# Mutating an antibody Fv against the mRNA interferase RelE

The target is the mRNA interferase RelE from Bacillota: MEWEVEWTDDSRKDLKELDGSLRKQVLQAIKKVKKNPVSIFKNGYGKPLGNKNNVDLTGLYKVVLKKSGIRIVYELVELDGKMTIIVIGARKDEQVYKEAYKRITSQK

The starting antibody Fv, numbered sequentially along each chain, is: VH: EVQLVESGGGLMRPGGSLKLSCAASGFTFSDNGMSWVRQTPEKRLEWVAYINSDGNNIYYADTEKGRFTISRDNAKNTLYLQLSSLKIEDTAMYYCVRFSSKPKAIDYWGQGTSVTVSS VL: DIKMTQSPSSMYASLGERVTFTCKASQDVGFKLSWFQQRPGKSPKTLIYRIPILEDGVPSRFSGSGSGQDYSLTISSLEYEDMGVYFCLQDLKPPVTFGGGTKLELK

Modelled complex:
């Protein structure tokens, strides 16, 4: 099954703020991940996120680009076969998780 | 304004077949995933089926297993549900339901069309 | 399947009261939690999605909260038009499932 990649206005902005080399790395990673974006526990690429201190990220997944330290957080929309990119950034996990939660609970 | 208008319901005997339609207007139909949701006489809401915007992802509730077919015609802005091998338990008000696209969530419900299955 | 449980099945309240509906999921549904209102004789209407986000045209007296398995819908000051049945729904995982509803009646 081939998954479609969907972008939000916020995640497009994240991508544009990366320098050209990092942007290419992120796009290459997404191209690879979209082939099987399900949980690593189901032989996919995504690390499932969960509930911590009432910041409940269940339904979101993370991939870390080890060389650059870039984190990509995405939502799987199983009904549509889509992976929606929520946050891209070089921030620590806690900051990325807070930003992801803010974006998913305040999207229009 | 968004409108979803269901039709095709009626009184049927067990084992019968019916095709429900939902005419959509006031939005770009091809942008949205759609579902059928039914409400039983006991007023419980039961999801029946889902079809995504271009029709390439389809899901059914386990209770219909192979008896119902959801489809859409984006040129006609119409959603369909083919009901087959009807049972008394299929008696319900059938609603056409729209999912928004960004973010994905149920946002509009039609008026419903009534299906009654009795012997 | 993820089971959504709403209790009690009905409650009574007076105009101007604060009313809270509860919804319990059989497993963590994350942010994929919505609320619907069904007035007598009408089809359901979406109030809230993704826990706190109000659908357009929904009065600000409605609010949603919760995480994990426990979710709430609150009406800060009850108005006459708020009478009806309130349903929760999860769409984290197919099959999409609804709670059994809580009927709100005027005291």
């Amino acid at each position: 099954m081939e998954w479609e990649v969907e972008w939000t206005d916020d995640s497009r902005k994240d991508l544009k703020e990366l320098d050209g080399s990092l942007r290419k790395q992120v796009l290459q990673a997404i191209k690879k991940v979209k082939k099987n974006p399900v949980s690593i526990f189901k032989n996919g690429y995504g690390k499932p996120l969960g509930n911590k201190n009432n910041v409940d990220l269940t339904g979101l997944y993370k991939v870390v680009l080890k060389k650059s330290g870039i984190r990509i957080v995405y939502e799987l929309v199983e009904l549509d076969g889509k992976m929606t990119i929520i946050v891209i950034g070089a921030r620590k996990d806690e900051q990325v998780y807070k930003e992801a939660y803010k974006r998913i609970t305040s999207q229009k | 304004e968004v409108q979803l208008v269901e039709s095709g319901g009626g009184l049927m005997r067990p084992g019968g077949s019916l095709k429900l339609s939902c005419a959509a207007s006031g939005f770009t139909f091809s942008d949205n995933g759609m579902s059928w949701v039914r409400q039983t006489p006991e007023k419980r809401l039961e999801w029946v089926a889902y079809i995504n915007s271009d029709g390439n992802n389809i899901y059914y509730a386990d209770t219909e297993k192979g008896r119902f077919t959801i489809s859409r015609d984006n040129a006609k802005n119409t959603l369909y549900l083919q009901l087959s091998s009807l049972k008394i338990e299929d008696t319900a008000m059938y609603y056409c339901v729209r999912f928004s696209s960004k973010p994905k969530a149920i946002d509009y419900w039609g008026q419903g069309t009534s299906v009654t299955v009795s012997s | 399947d993820i089971k959504m449980t709403q209790s009690p099945s009905s409650m009574y309240a007076s105009l101007g009261e604060r009313v809270t509906f509860t919804c319990k999921a059989s497993q963590d549904v994350g942010f994929k939690l919505s609320w619907f209102q069904q007035r007598p004789g009408k089809s359901p209407k979406t109030l809230i999605y993704r826990i706190p986000i109000l659908e357009d045209g929904v009065p600000s007296r409605f609010s949603g909260s919760g995480s994990g398995q426990d979710y709430s819908l609150t009406i800060s000051s009850l108005e006459y038009e708020d009478m009806g049945v309130y349903f929760c729904l999860q769409d984290l995982k197919p099959p999409v499932t609804f709670g059994g509803g809580t009927k709100l009646e005027l005291k």

All structures and binding changes here come from a model's predictions for each variant, not from measurements.

## The heavy-chain loops around target L79 and D80

What does heavy-chain N52D + F99I do to the starting design?

Result: Predicted binding is much weaker, so the starting design remains the parent. In the parent, heavy-chain N52 in CDR-H2 rests against target D80, and heavy-chain F99 in CDR-H3 against target L79. The model cannot place the mutant reliably. A new negative charge beside D80 and poorer coverage of L79 are both plausible causes.

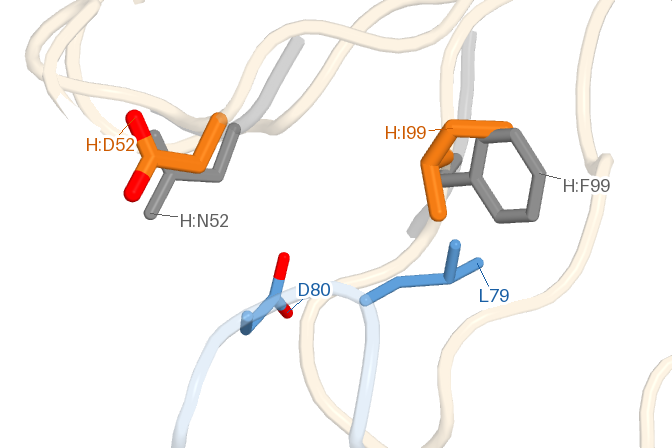
Heavy-chain N52D + F99I is overlaid on the parent's pose, with old side chains in gray, new ones in orange, and target L79 and D80 in blue. The close-ups each come from a single predicted structure, whose polar contacts are dashed; the text follows the consensus of the predictions, so the two can differ.

How does heavy-chain Y59H + light-chain D28H compare with the parent?

Result: The pair is predicted to be tolerated, without a gain, and is not kept. At heavy-chain position 59 in CDR-H2, histidine stays against target L79, loses the packing with E78, and shifts a hydrogen bond from the E78 backbone to that of L79. In CDR-L1, light-chain D28H gives up a hydrogen bond and packing with target T58, but also removes a negative charge near target D56. These effects may cancel.

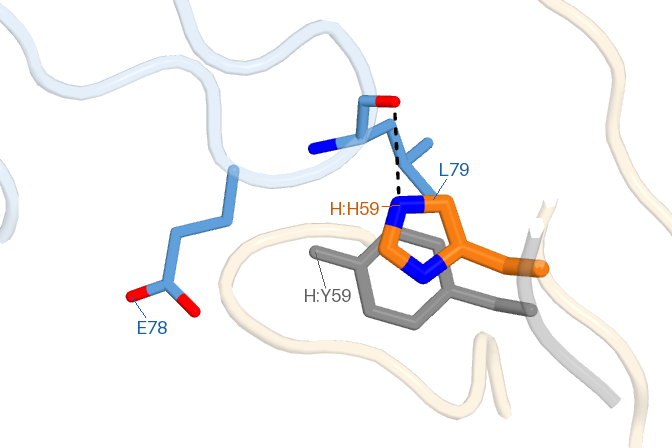
Heavy-chain Y59H is shown beside target E78 and L79.

What happens with heavy-chain Y50W + light-chain G30R?

Result: The mutant is far less likely to bind, by the model, and is dropped. Heavy-chain Y50 in CDR-H2 lies against target L79 and hydrogen-bonds to D80, while light-chain G30 in CDR-L1 only grazes target D56 and T58. Both replacements add bulk, and tryptophan lacks the tyrosine hydroxyl. Either could disturb the fit, but there is no dependable mutant pose to check.

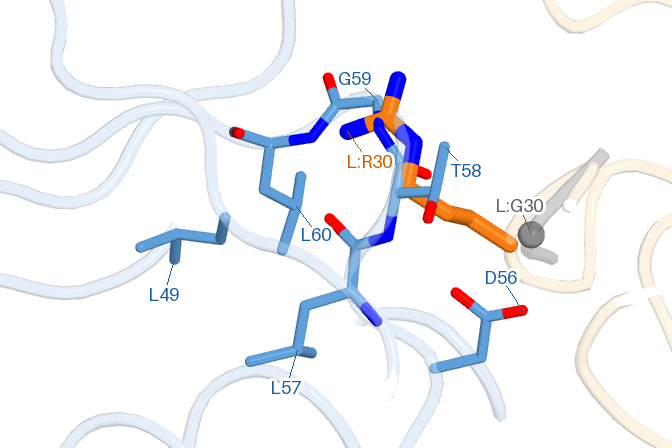
Light-chain G30R is overlaid on the parent's pose near target D56, T58 and L60.

And if heavy-chain Y50W + N57D are combined?

Result: Predicted binding is again much weaker, and the parent stands. Heavy-chain N57 in CDR-H2 contacts target D80, so an aspartate there could be repelled, although the mutant's placement is uncertain. Two large losses now share Y50W, which casts suspicion on it without isolating it.

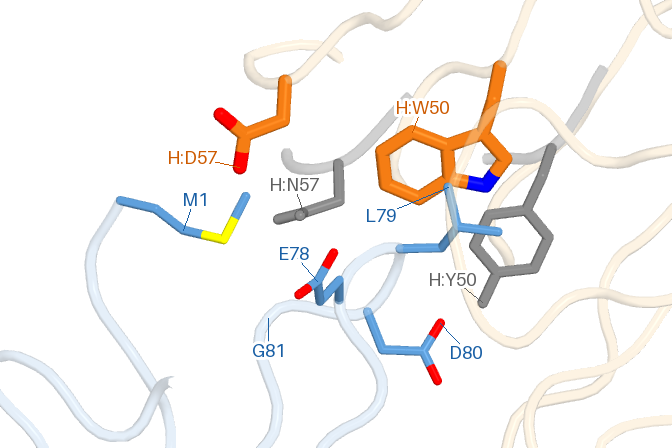
Heavy-chain Y50W + N57D appears with target M1 and E78 through G81.

## The light-chain loops near target T58, E75 and T105

What is the effect of light-chain D28H + R50N?

Result: This pair is predicted to be severely damaging and is not kept. Light-chain R50 in CDR-L2 forms a salt bridge with target E75 and a hydrogen bond to the I104 backbone, and the short, neutral asparagine makes neither. Light-chain H28 again scarcely reaches target T58. Elsewhere, light-chain K32 and heavy-chain K104 lose packing, while light-chain S67 gains contact with target D56. Since D28H is tolerated in another pairing, R50N is the likelier cause.

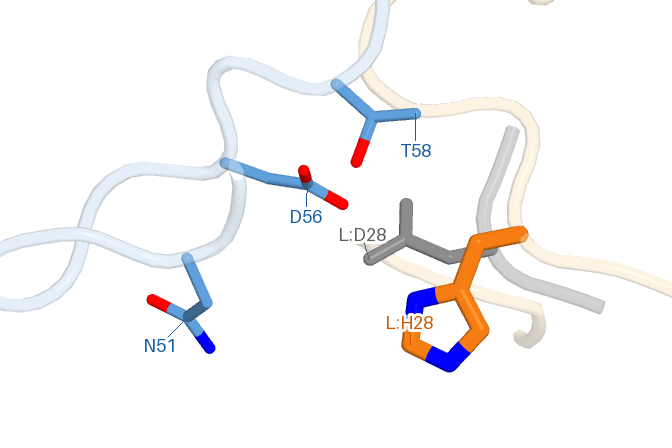
Light-chain D28H is shown with target N51, D56 and T58.

How does light-chain V29I + P52V fare?

Result: Predicted binding is stronger, and this mutant becomes the parent. Light-chain position 29 in CDR-L1 has no consistent target contact with either side chain, and position 52 in CDR-L2 sits against target T105 both before and after. The contacts do not explain the gain, which might come from loop shape or internal packing.

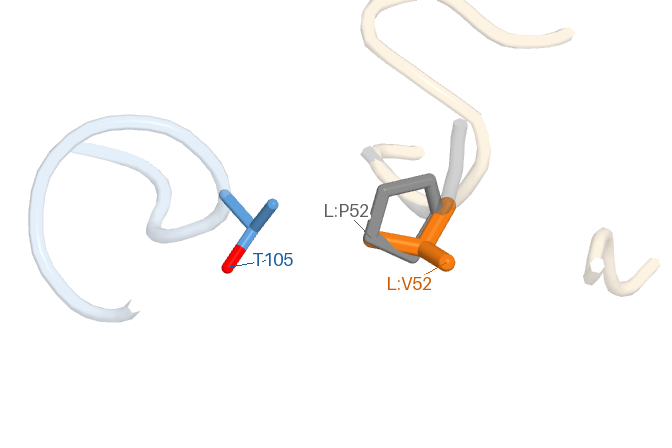
Light-chain P52V is shown next to target T105.

## The aromatic residues near target E78 and L79

What does heavy-chain Y59W + F99Y change?

Result: The pair is predicted to be advantageous, and both mutations join the parent. Heavy-chain W59 keeps the packing against target E78 and L79, and its hydrogen bond goes to the L79 backbone in place of the E78 backbone. Heavy-chain Y99 only skims L79, where phenylalanine sits against it. The broad tryptophan ring may cover this patch better, but neither mutation can be credited alone.

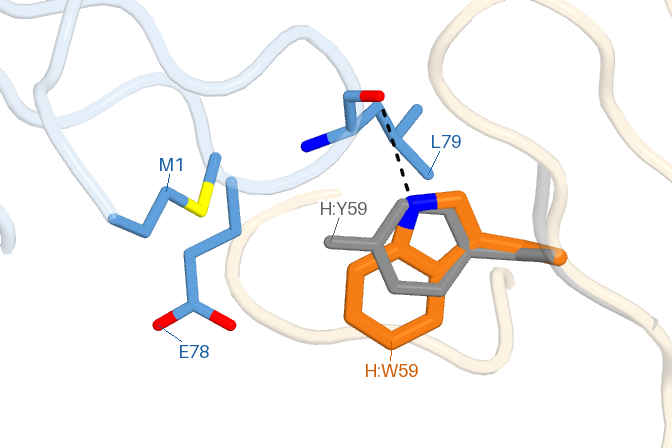
Heavy-chain Y59W appears with target M1, E78 and L79.

## The target's C-terminal stretch and the E78–L79 patch

What follows from heavy-chain S101A + light-chain I53H?

Result: Predicted binding is weaker, so the parent is unchanged. Heavy-chain S101A in CDR-H3 loses only a glancing contact with target E6. In CDR-L2, light-chain H53 lies along target T105, S106 and Q107 as isoleucine does, and adds hydrogen bonds to the T105 and S106 backbones. Those bonds may not repay the cost of taking polar groups out of water.

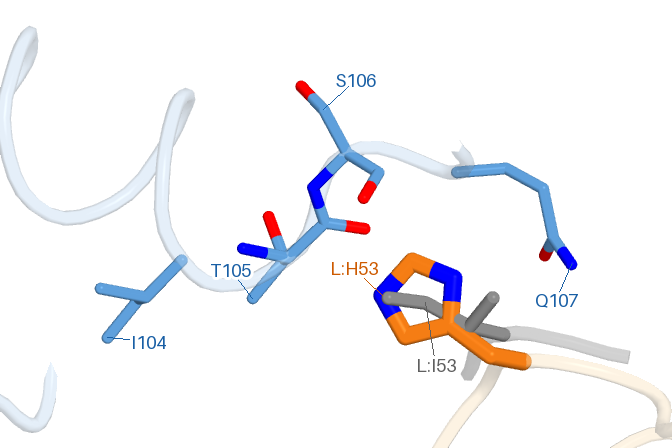
Light-chain I53H is shown along target I104, T105, S106 and Q107.

What about light-chain I53H + K93T?

Result: By the model, this mutant is less likely to bind, and it is set aside. Light-chain K93T in CDR-L3 removes a positive charge near target K42 and adds a hydrogen bond to target E78, both seemingly helpful. Light-chain H53 makes the same backbone bonds as before, but its neighbor R50 loses its bond to target I104, which may contribute to the drop.

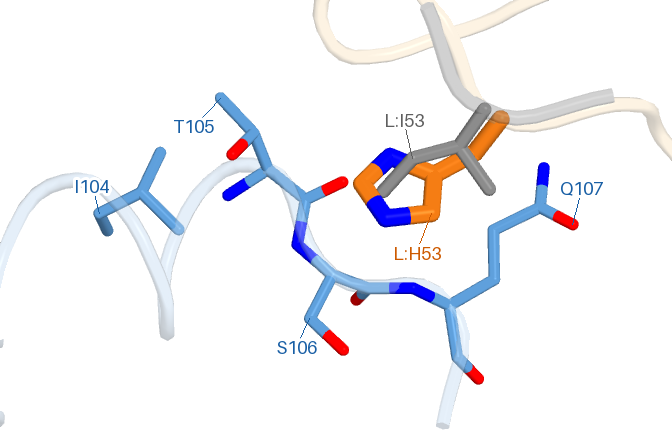
Light-chain I53H appears beside target I104 through Q107.

How does light-chain K93T + V96L compare?

Result: Predicted binding is about the same, and neither mutation is kept. Light-chain T93 again hydrogen-bonds to target E78, and light-chain L96, also in CDR-L3, settles against target L79, which valine hardly reaches. The extra contacts bring no net benefit. Tolerance of K93T here points toward I53H as the cause of the previous loss.

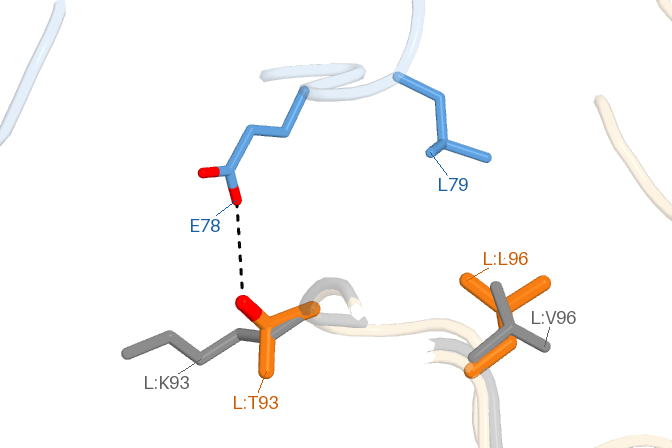
Light-chain K93T + V96L is shown with target E78 and L79.

What happens when heavy-chain W59Y + light-chain I29V restores two starting residues?

Result: The reversal is predicted to be damaging, so the parent keeps heavy-chain W59 and light-chain I29. Tyrosine still lies against target E78 and L79, with its hydrogen bond back on the E78 backbone. Light-chain position 29 stays out of steady contact. At least one of the larger side chains appears to help, though this pair cannot show which.

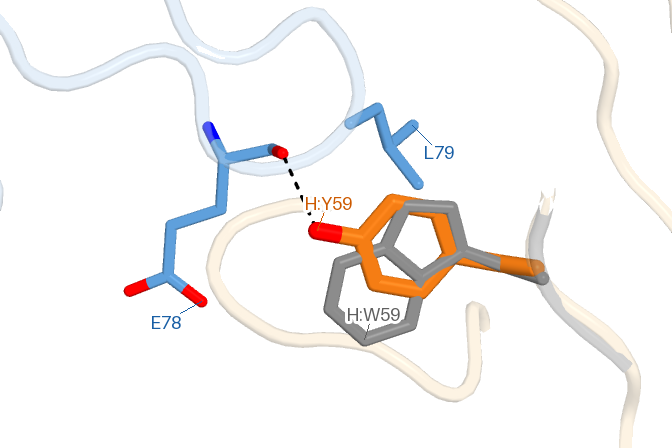
Heavy-chain W59Y is drawn beside target E78 and L79.

What does light-chain I53H + V96L do?

Result: Predicted binding is weaker, and the mutant is dropped. Light-chain H53 repeats its bonds to the target T105 and S106 backbones, while light-chain L96 only brushes target L79 this time. I53H now accompanies a loss with three different partners, suggesting that nonpolar isoleucine suits this spot better despite the histidine's hydrogen bonds.

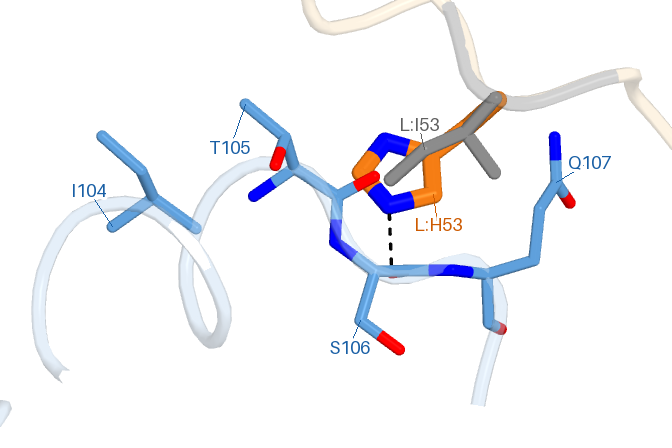
Light-chain I53H is drawn with target I104, T105, S106 and Q107.

## CDR-H3 and the light-chain loops

What is the effect of heavy-chain I106L + light-chain E55L?

Result: The mutant is about as likely to bind as the parent, by the model, and is not adopted. Neither position, in CDR-H3 and CDR-L2 respectively, holds a target contact before or after, yet other contacts shift. For example, heavy-chain K104 trades packing against target L79 and D80 for a salt bridge with target E6, and heavy-chain Y99 meets target V77.

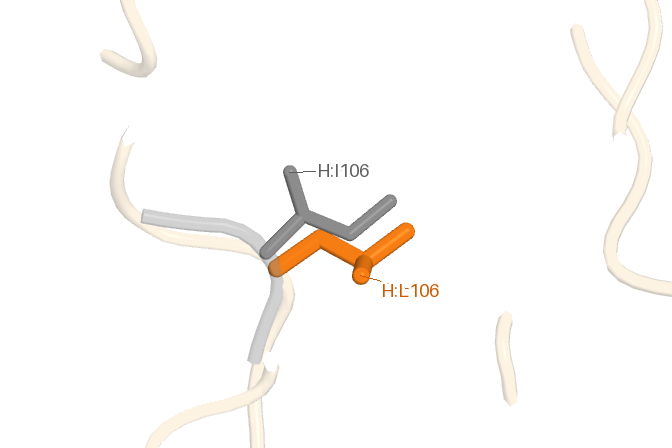
Heavy-chain I106L is shown with no target residue near enough to draw.

How does heavy-chain S101T + light-chain F31Y fare?

Result: Predicted binding is essentially unchanged, and the parent stays. In CDR-L1, light-chain Y31 keeps the ring against target L60 and I104 and replaces packing against E75 with a hydrogen bond. Either aromatic residue seems to suit this nonpolar patch. Heavy-chain T101 makes no lasting contact, heavy-chain K102 loses its packing with target E6, and heavy-chain W47 gains contact with target L79.

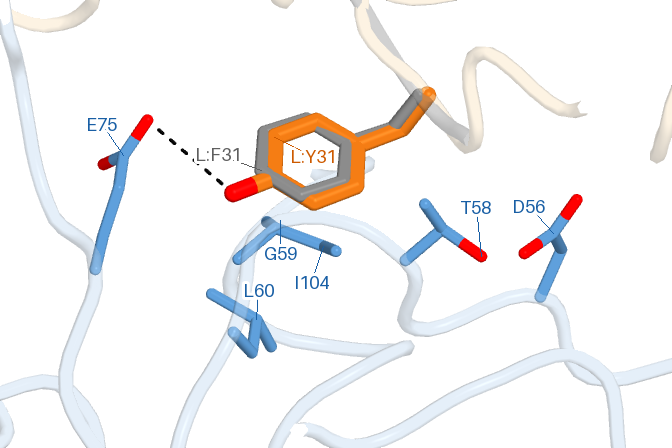
Light-chain F31Y appears among target residues including T58, L60, E75 and I104.

What comes of heavy-chain Y99S + light-chain L92V?

Result: The pair is predicted to be highly damaging and is discarded. Light-chain L92 in CDR-L3 rests on target T58, a contact the shorter valine loses. Heavy-chain Y99S loses only a faint touch on target L79, but removing the ring may leave nearby loops less supported. Either mutation could be responsible, and a new hydrogen bond from light-chain K32 to the target L76 backbone does not compensate.

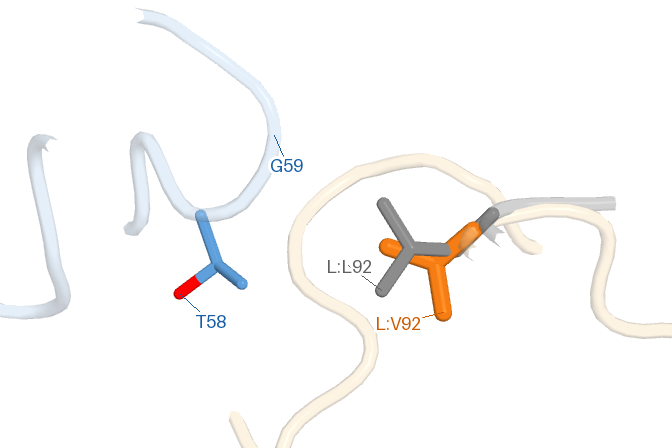
Light-chain L92V is shown near target T58 and G59.

What does light-chain R50K + L54V do in CDR-L2?

Result: Predicted binding is weaker, and the parent is retained. Light-chain K50 keeps the hydrogen bond to the target I104 backbone but loses the salt bridge to E75. Light-chain L54V gives up a marginal contact with target Q107, and light-chain I53 loses its packing with target S106. As with R50N, the loss suggests that arginine's long, branched tip is useful because it reaches E75 and I104 together.

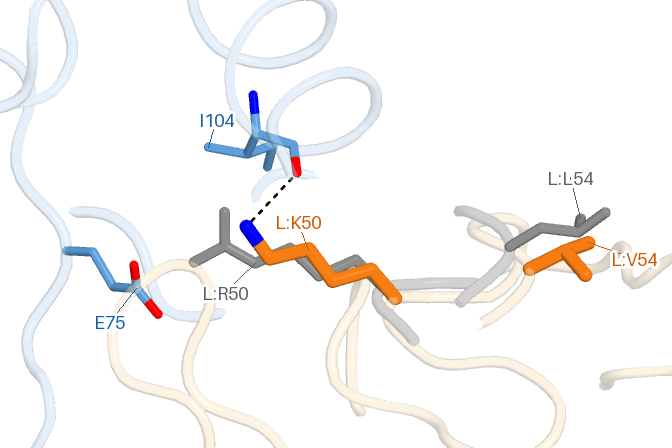
Light-chain R50K + L54V is shown with target E75 and I104.

## The whole interface

The best design carries heavy-chain Y59W + F99Y and light-chain V29I + P52V. Its predicted binding is far stronger than the starting design's, and its interface is modelled with confidence.

Its sequence is: VH: EVQLVESGGGLMRPGGSLKLSCAASGFTFSDNGMSWVRQTPEKRLEWVAYINSDGNNIWYADTEKGRFTISRDNAKNTLYLQLSSLKIEDTAMYYCVRYSSKPKAIDYWGQGTSVTVSS VL: DIKMTQSPSSMYASLGERVTFTCKASQDIGFKLSWFQQRPGKSPKTLIYRIVILEDGVPSRFSGSGSGQDYSLTISSLEYEDMGVYFCLQDLKPPVTFGGGTKLELK

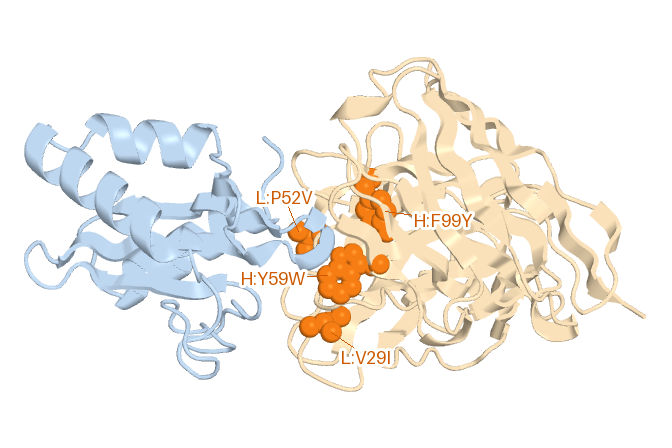
The final complex shows the target in pale blue and the binder in pale orange, with side chains that differ from the start as orange spheres.

What does RelE want from a binder?

Around target E78, L79 and D80, the predictions favor aromatic rings and partners for the D80 carboxylate. Heavy-chain Y50 and W59 and light-chain P94 cover L79, while heavy-chain Y50, N57 and the positive K104 engage D80. An aromatic residue also seems preferred at heavy-chain position 99.

On the light chain, the predictions favor positive K32 and R50 at target E75, and an aromatic residue at position 31 against target L60 and I104. The best design adds nonpolar light-chain V52 and I53 along target T105 to Q107, light-chain L92 at target T58, and light-chain I29 away from direct contact.

The predictions argue against acidic residues near target D80, heavy-chain Y50W, light-chain I53H, replacing light-chain R50, and shrinking heavy-chain position 99 or light-chain L92. Each warning is inferred from paired mutations. Added hydrogen bonds alone are a poor guide to stronger predicted binding on this surface.